Nanobody designs against an HxlR family transcriptional regulator

The target is an HxlR family transcriptional regulator from Pseudomonadota, possibly a single domain of it: MEMPLRPTVLPDCTGVGDVLSRIGDKWSVQIIVVLHDSAQRFNGVKRGVPGISQQMLTRTLRNLERDGLVDRTVRASKPPQVEYVLTPLGRSLAGPVRALAAWAIEHRAAICDSRTTFDASEDENAHR

The starting nanobody, numbered sequentially along its chain: QVQLVESGGGLVQAGGSLRLSCAASGFTDNTLFSAWYRQAPGKEREWVAAILFDGSRTRYADSVKGRFTISRDNAKNTVYLQMNSLKPEDTAVYYCNVTVLAPGLRLKDYWGQGTQVTVSA

Computed backbone of the complex, before any changes:
């Protein structure tokens, strides 16, 4: 089976930029990392994402569910319990996220050196 | 439950070889890299080698370049350190380390209990 020669153009529902913004979102990547370890109930996810409010977590989980990255499931118990789990699509983001994290770790010293040089230059300019 | 178990250490004469293994269990798709460290008596623990989660990049301390090779077998979730041309100064306890991406986008390190390597003159 041949690989497509052109990327599929998605209709108005989403573009590449929207998908990349999901990865760059302050909360979404953290929720994906929490759920990568295991399925979690709402409060379990909240504990794993420092600083997120209940309202923001609710909104972010809905967006991830709408995008097909997270499923809500009902566990048979008394009372029934809702759990959140990564879909296969959501799990497929683990590789890209790990690659970016590894890149960040690998280049941390170079980034710190660059910041030091920039900050020193800004201090000299501020003497103007 | 996350566990790292090293094996393959022992006594060997200078110029000899050993292969260390680090079997990992309880990890998910959150690993970033695996590494070997060593600690000789009376010295600080020092980094020896590292390998990315997908095996695509390896790095070595200058003192072991050309003699040691780090590798991984993803099917067995195991990392290896092939140590050739061993010298008495390679004598140390060797520790396996795995770094993961944890909640809050923080790094978390896991360590094995270590395996002794002794290189006699």
């Amino acid at each position: 089976m041949e690989m497509p020669l052109r990327p599929t153009v998605l209709p108005d529902c989403t573009g590449v930029g929207d998908v990349l913004s999901r990865i760059g979102d302050k909360w979404s990547v953290q929720i994906i990392v929490v759920l990568h370890d295991s399925a979690q109930r709402f409060n379990g996810v909240k504990r794993g994402v420092p600083g997120i409010s209940q309202q923001m977590l609710t909104r972010t989980l809905r967006n991830l569910e709408r995008d097909g990255l997270v499923d809500r499931t009902v566990r048979a118990s008394k009372p029934p319990q809702v759990e959140y789990v990564l879909t296969p699509l959501g799990r497929s983001l683990a590789g890209p996220v790990r690659a970016l994290a590894a890149w960040a770790i690998e280049h941390r010293a170079a980034i710190c050196d660059s910041r030091t040089t920039f900050d020193a230059s800004e201090d000299e300019n501020a003497h103007r | 439950q996350v566990q790292l178990v090293e094996s393959g250490g022992g006594l060997v004469q200078a110029g000899g070889s050993l292969r260390l293994s680090c079997a990992a269990s309880g990890f998910t798709d959150n690993t970033l890299f695996s590494a070997w460290y060593r600690q000789a008596p009376g010295k600080e623990r020092e980094w020896v080698a590292a390998i990315l989660f997908d095996g695509s990049r390896t790095r070595y301390a200058d003192s072991v370049k050309g003699r040691f090779t780090i590798s991984r077998d993803n099917a067995k979730n195991t990392v290896y350190l092939q140590m050739n041309s061993l010298k008495p100064e390679d004598t140390a306890v060797y520790y396996c380390n795995v770094t993961v991406l944890a909640p809050g986008l923080r790094l978390k390190d896991y360590w094995g209990q270590g395996t002794q390597v002794t290189v006699s003159a």

All structures and outcomes here are computed, and only experiments could confirm them.

The first design makes L107V in CDR3, where the leucine rests against target Ile105. The modelled interface improves, and this design becomes the incumbent. Val107 keeps the Ile105 contact, so a shorter hydrophobic side chain seems sufficient. Binder Asp29 also gains a salt bridge to target Arg98, while it and Thr31 each lose a hydrogen bond to that residue, leaving the source of the gain unclear.

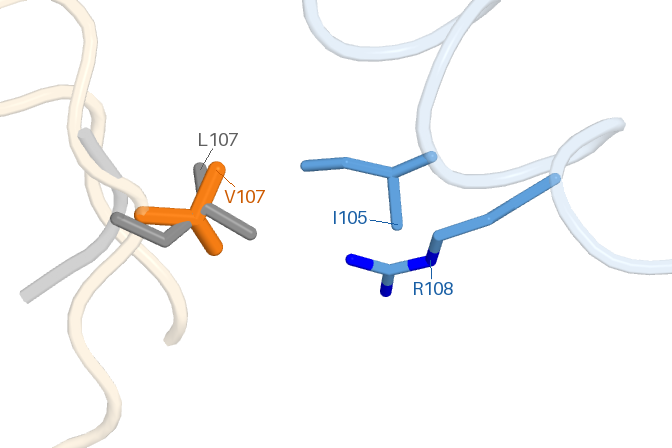
L107V beside target Ile105 and Arg108, with the old side chain gray, the new one orange and target residues blue. Here and below, any dashes link polar atoms that lie close in one sampled model; a bond that most other predictions lack is treated as absent in the text.

D29S replaces that CDR1 aspartate, which lies against target His36 as well as pairing with Arg98. Predicted affinity rises, and the mutation is kept. Ser29 still touches His36, and its backbone hydrogen-bonds to both His36 and Arg98. Binder Asn30 gains hydrogen bonds to target His36 and the Val33 backbone, while target Gly48 trades a backbone bond with binder Gly104 for contact with Pro103. A small neutral residue may let CDR1 settle into bonds worth more than the salt bridge.

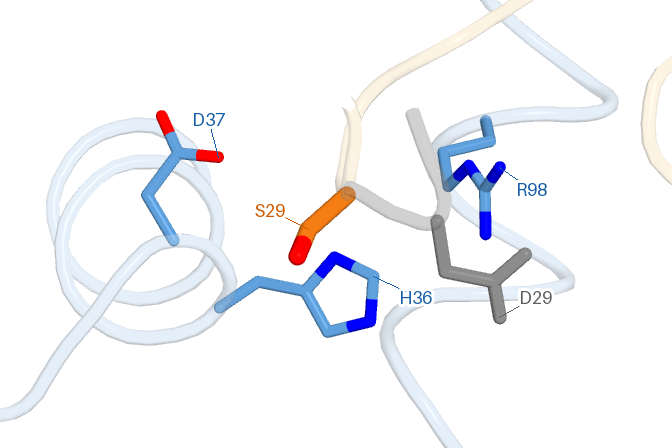
D29S with target His36, Asp37 and Arg98.

L101F enlarges a CDR3 leucine that sits on target Val33 and Ala101. The design is a far poorer predicted binder, so the leucine stays. Phe101 keeps both contacts and reaches target Arg98. Binder Ser29 gains a hydrogen bond to target Asp37, but binder Pro103 loses its contact with Gly48. The ring may be too bulky for the loop to sit comfortably.

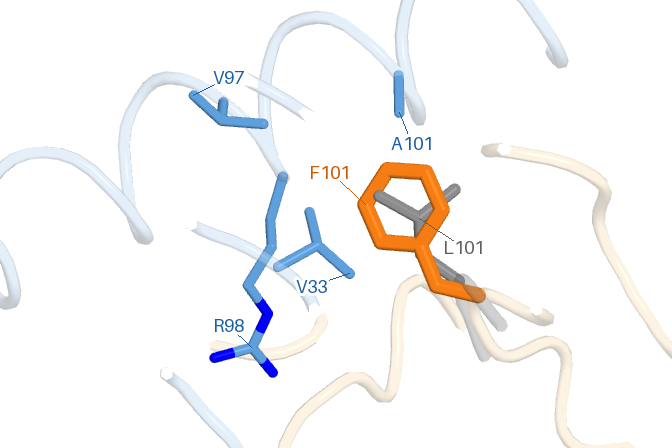
L101F among target Val33, Val97, Arg98 and Ala101.

N30Q lengthens a CDR1 asparagine that hydrogen-bonds to target His36, Asp37 and the backbone of Val33. It underperforms in silico and is dropped. The glutamine leans on His36 and Arg98 without those bonds, while binder Ser29 loses its hold on His36 and Leu101 its contact with Val33. The extra methylene probably carries the amide past its partners.

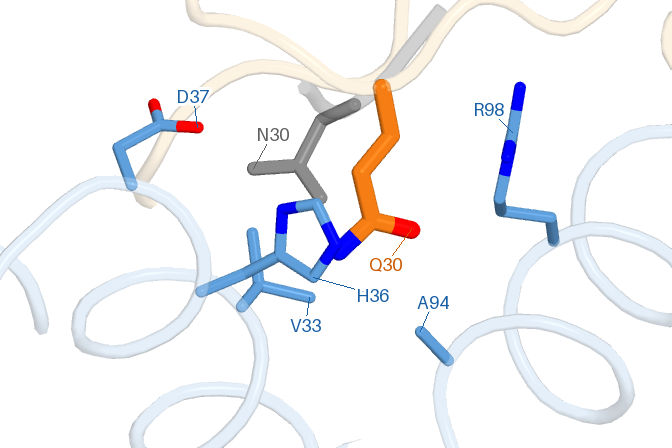
N30Q near target Val33, His36, Asp37 and Arg98.

L32Y changes a CDR1 leucine in contact with target Arg98 and Ala101. Predicted affinity falls, and the incumbent stands. Tyr32 additionally reaches target Ala102 and Ile105, and other contacts form nearby, but binder Ser29 parts from target His36 and binder Asn30 loses its bond to the Val33 backbone. The larger ring appears to add packing at the expense of the loop's polar contacts.

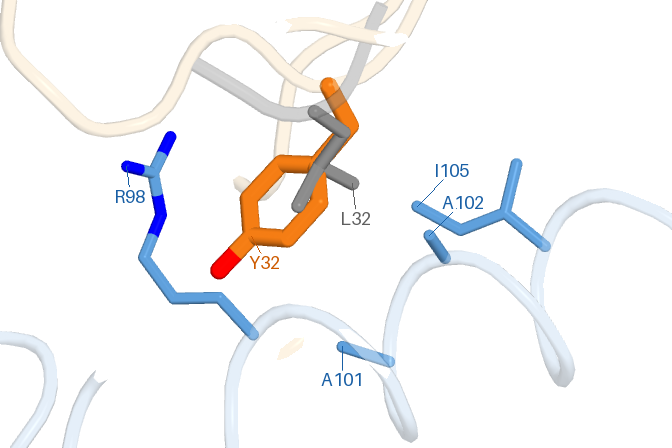
L32Y against target Arg98, Ala101, Ala102 and Ile105.

The next design combines F27H in CDR1 with D109Y in CDR3, at positions that have no consistent contact with the target. It outperforms the incumbent in silico, and both mutations carry forward. His27 lies against target Asp37 and hydrogen-bonds to it, whereas Tyr109 finds no lasting partner. Offering the carboxylate a donor is a plausible benefit, but the two mutations' effects cannot be separated.

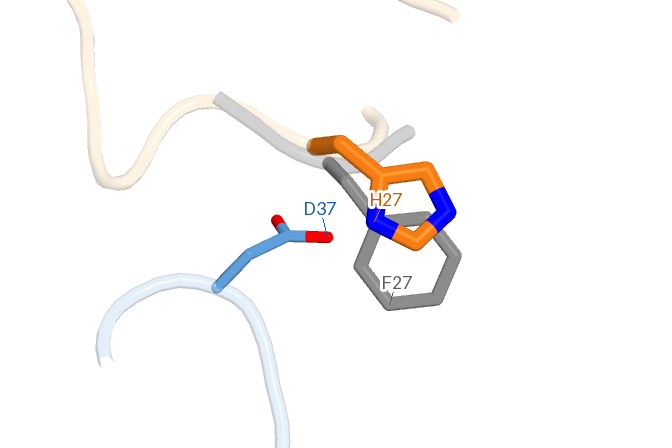
F27H beside target Asp37.

T99I alters a CDR3 threonine that only grazes target Ile105. The mutation is predicted to be harmless but brings no clear gain, and it is not adopted. Ile99 makes the same marginal contact, so its added hydrophobic surface probably has little to press against.

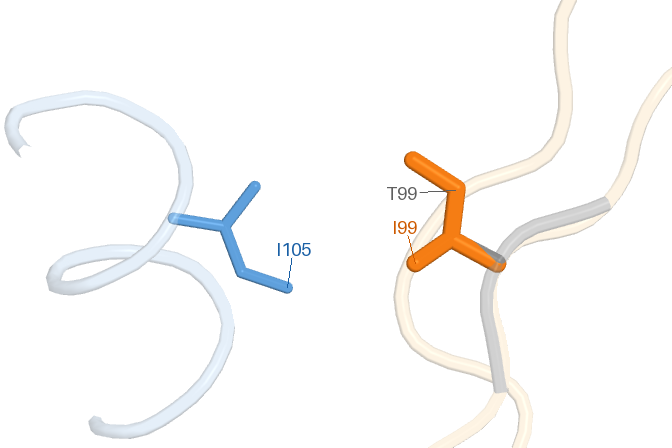
T99I near target Ile105.

N30D and F53Y come together. In the incumbent, Asn30 hydrogen-bonds to target His36 and the Val33 backbone, and Phe53 in CDR2 covers target Gly95, Arg98 and Ala99. The modelled interface deteriorates sharply, and neither mutation is kept. Asp30 retains only the His36 bond and puts a negative charge near target Asp37, Tyr53 touches only Arg98, and binder Ser29 loses its contacts with His36. Charge repulsion and a poorly accommodated hydroxyl could each contribute.

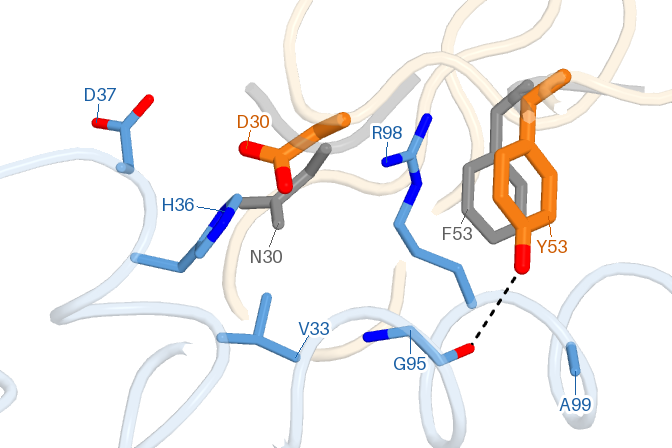
N30D and F53Y with target Val33, His36, Asp37, Gly95, Arg98 and Ala99.

Another design pairs H27F with A102T. Binder His27 touches and hydrogen-bonds to target Asp37, while Ala102 in CDR3 just brushes target Val33. The result is a poorer predicted binder and is set aside. Phe27 scarcely reaches Asp37, Thr102 remains marginal, and binder Phe53 loses contact with target Gly95. This fits a useful hydrogen bond from His27, although a second mutation again prevents a firm assignment.

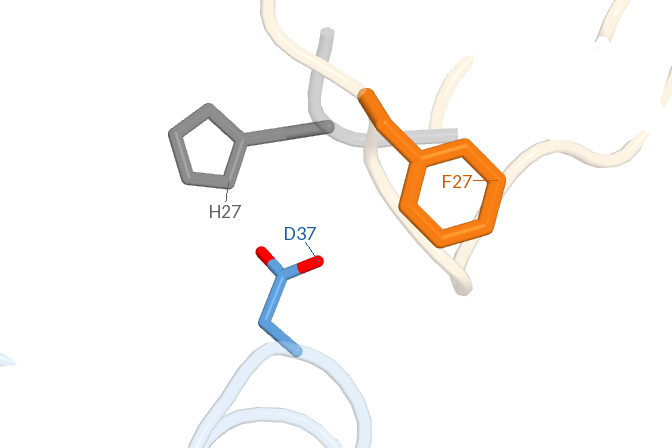
H27F beside target Asp37.

L101F is then made in the incumbent carrying His27 and Tyr109, where Leu101 still rests on target Val33 and Ala101. Predicted affinity falls, and the leucine is retained. The phenylalanine adds a contact with target Arg98 and none is lost, so the contacts do not explain the result. Its showing in both backgrounds suggests that this spot suits leucine's shape better than a rigid ring.

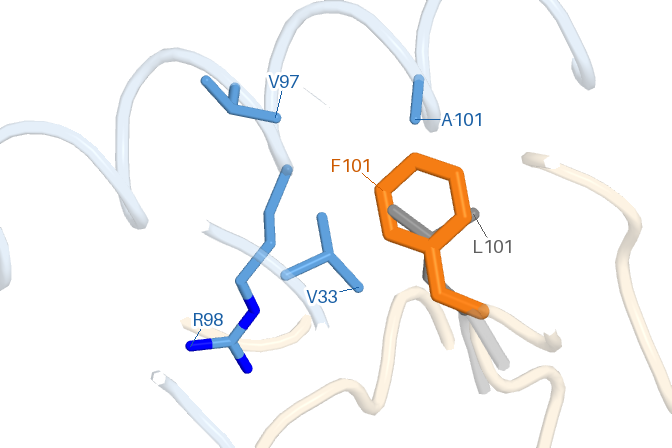
L101F with target Val33, Val97, Arg98 and Ala101.

F53L removes the CDR2 ring that lies across target Gly95, Arg98 and Ala99. The mutation is predicted to be very harmful and is discarded. Leu53 holds Arg98 and Ala99 but not Gly95, and a new salt bridge from binder Asp54 to Arg98 does not compensate. Glycine leaves a flat stretch of helix exposed, which an aromatic face probably covers better than a branched chain.

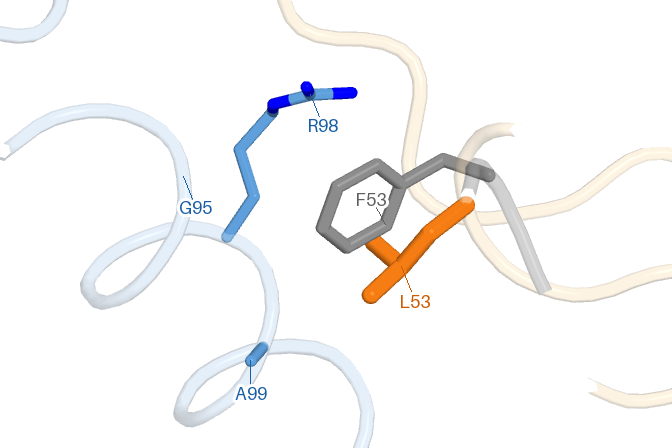
F53L against target Gly95, Arg98 and Ala99.

L105F swaps a CDR3 leucine that meets target Val29 and Gln30. The modelled interface deteriorates, leaving the incumbent in place. Phe105 touches the same residues, so the contacts offer no clear reason for the decline.

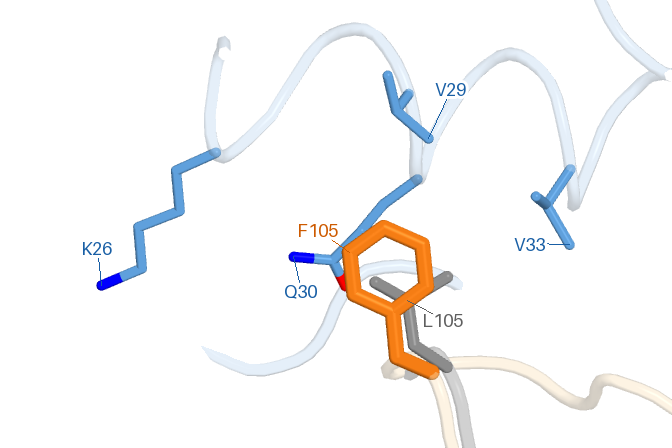
L105F near target Lys26, Val29, Gln30 and Val33.

G104K adds a side chain to a CDR3 glycine that, in the present incumbent, forms a backbone-to-backbone hydrogen bond with target Gly48. The design underperforms in silico and is not kept. Lys104 touches target Pro50, but the backbone bond disappears, as does binder Phe53's contact with target Gly95. Glycine may allow a loop conformation that lysine adopts less readily.

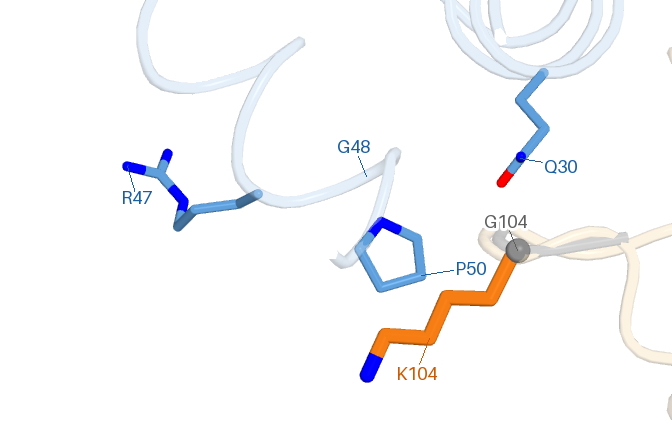
G104K with target Gln30, Arg47, Gly48 and Pro50.

F53I puts a beta-branched residue in place of the binder's ring over target Gly95, Arg98 and Ala99. Predicted affinity falls steeply, and Phe53 stays. Ile53 contacts only Arg98. Tyrosine, leucine and isoleucine all lose Gly95, which suggests that a plain phenyl ring fits this patch particularly well.

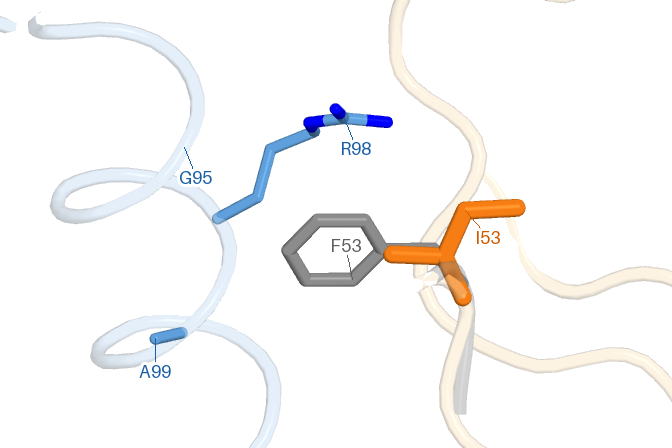
F53I against target Gly95, Arg98 and Ala99.

R57S shortens a CDR2 arginine that forms a salt bridge with target Glu106. The mutation is predicted to be harmful and is dropped. Ser57 makes no lasting contact with the target, so the missing charge pair is the likely cause.

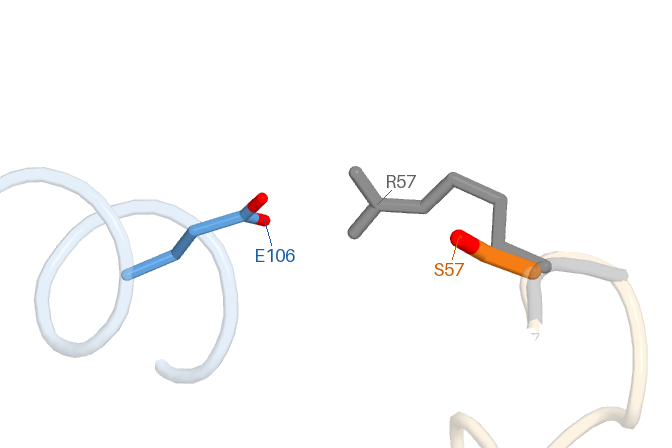
R57S near target Glu106.

The best design overall carries F27H, D29S, L107V and D109Y and is a far better predicted binder than the start, with a confidently modelled interface: QVQLVESGGGLVQAGGSLRLSCAASGHTSNTLFSAWYRQAPGKEREWVAAILFDGSRTRYADSVKGRFTISRDNAKNTVYLQMNSLKPEDTAVYYCNVTVLAPGLRVKYYWGQGTQVTVSA

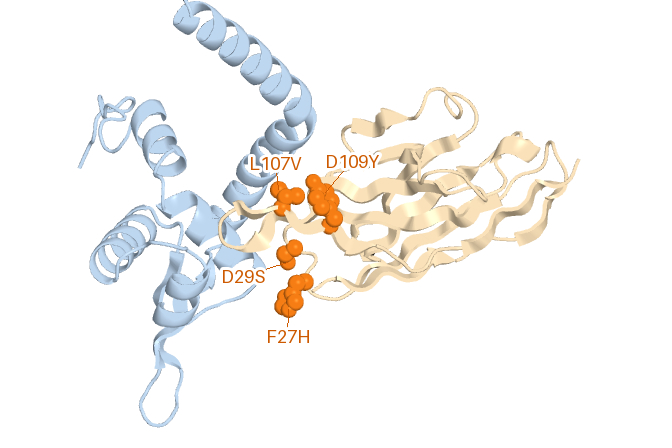
The whole final complex, with the target pale blue, the binder pale orange and side chains that differ from the start as orange spheres.

Against this target, the predictions favor a polar CDR1 facing target His36 and Asp37: a small neutral serine at 29, a short amide at 30 and probably a hydrogen-bond donor at 27, although His27 is never varied alone. Along the target helix from Gly95 to Glu106, they favor leucine at binder position 32, phenylalanine at 53 and a long positive side chain at 57, with the unvaried Phe33 adding packing. In CDR3 they favor aliphatic residues, namely Leu101 on target Val33 and Ala101, Leu105 on target Val29 and Gln30, and Val107 on target Ile105, along with glycine at 104 for its backbone bond to target Gly48.

The predictions argue against replacing the binder's leucines at 32, 101 or 105 with aromatics, lengthening Asn30, or giving up Phe53, Arg57 or Gly104. A negative charge next to target Asp37 is probably best avoided too. Here a larger side chain that touches more of the target often does worse in silico than one that preserves the existing fit.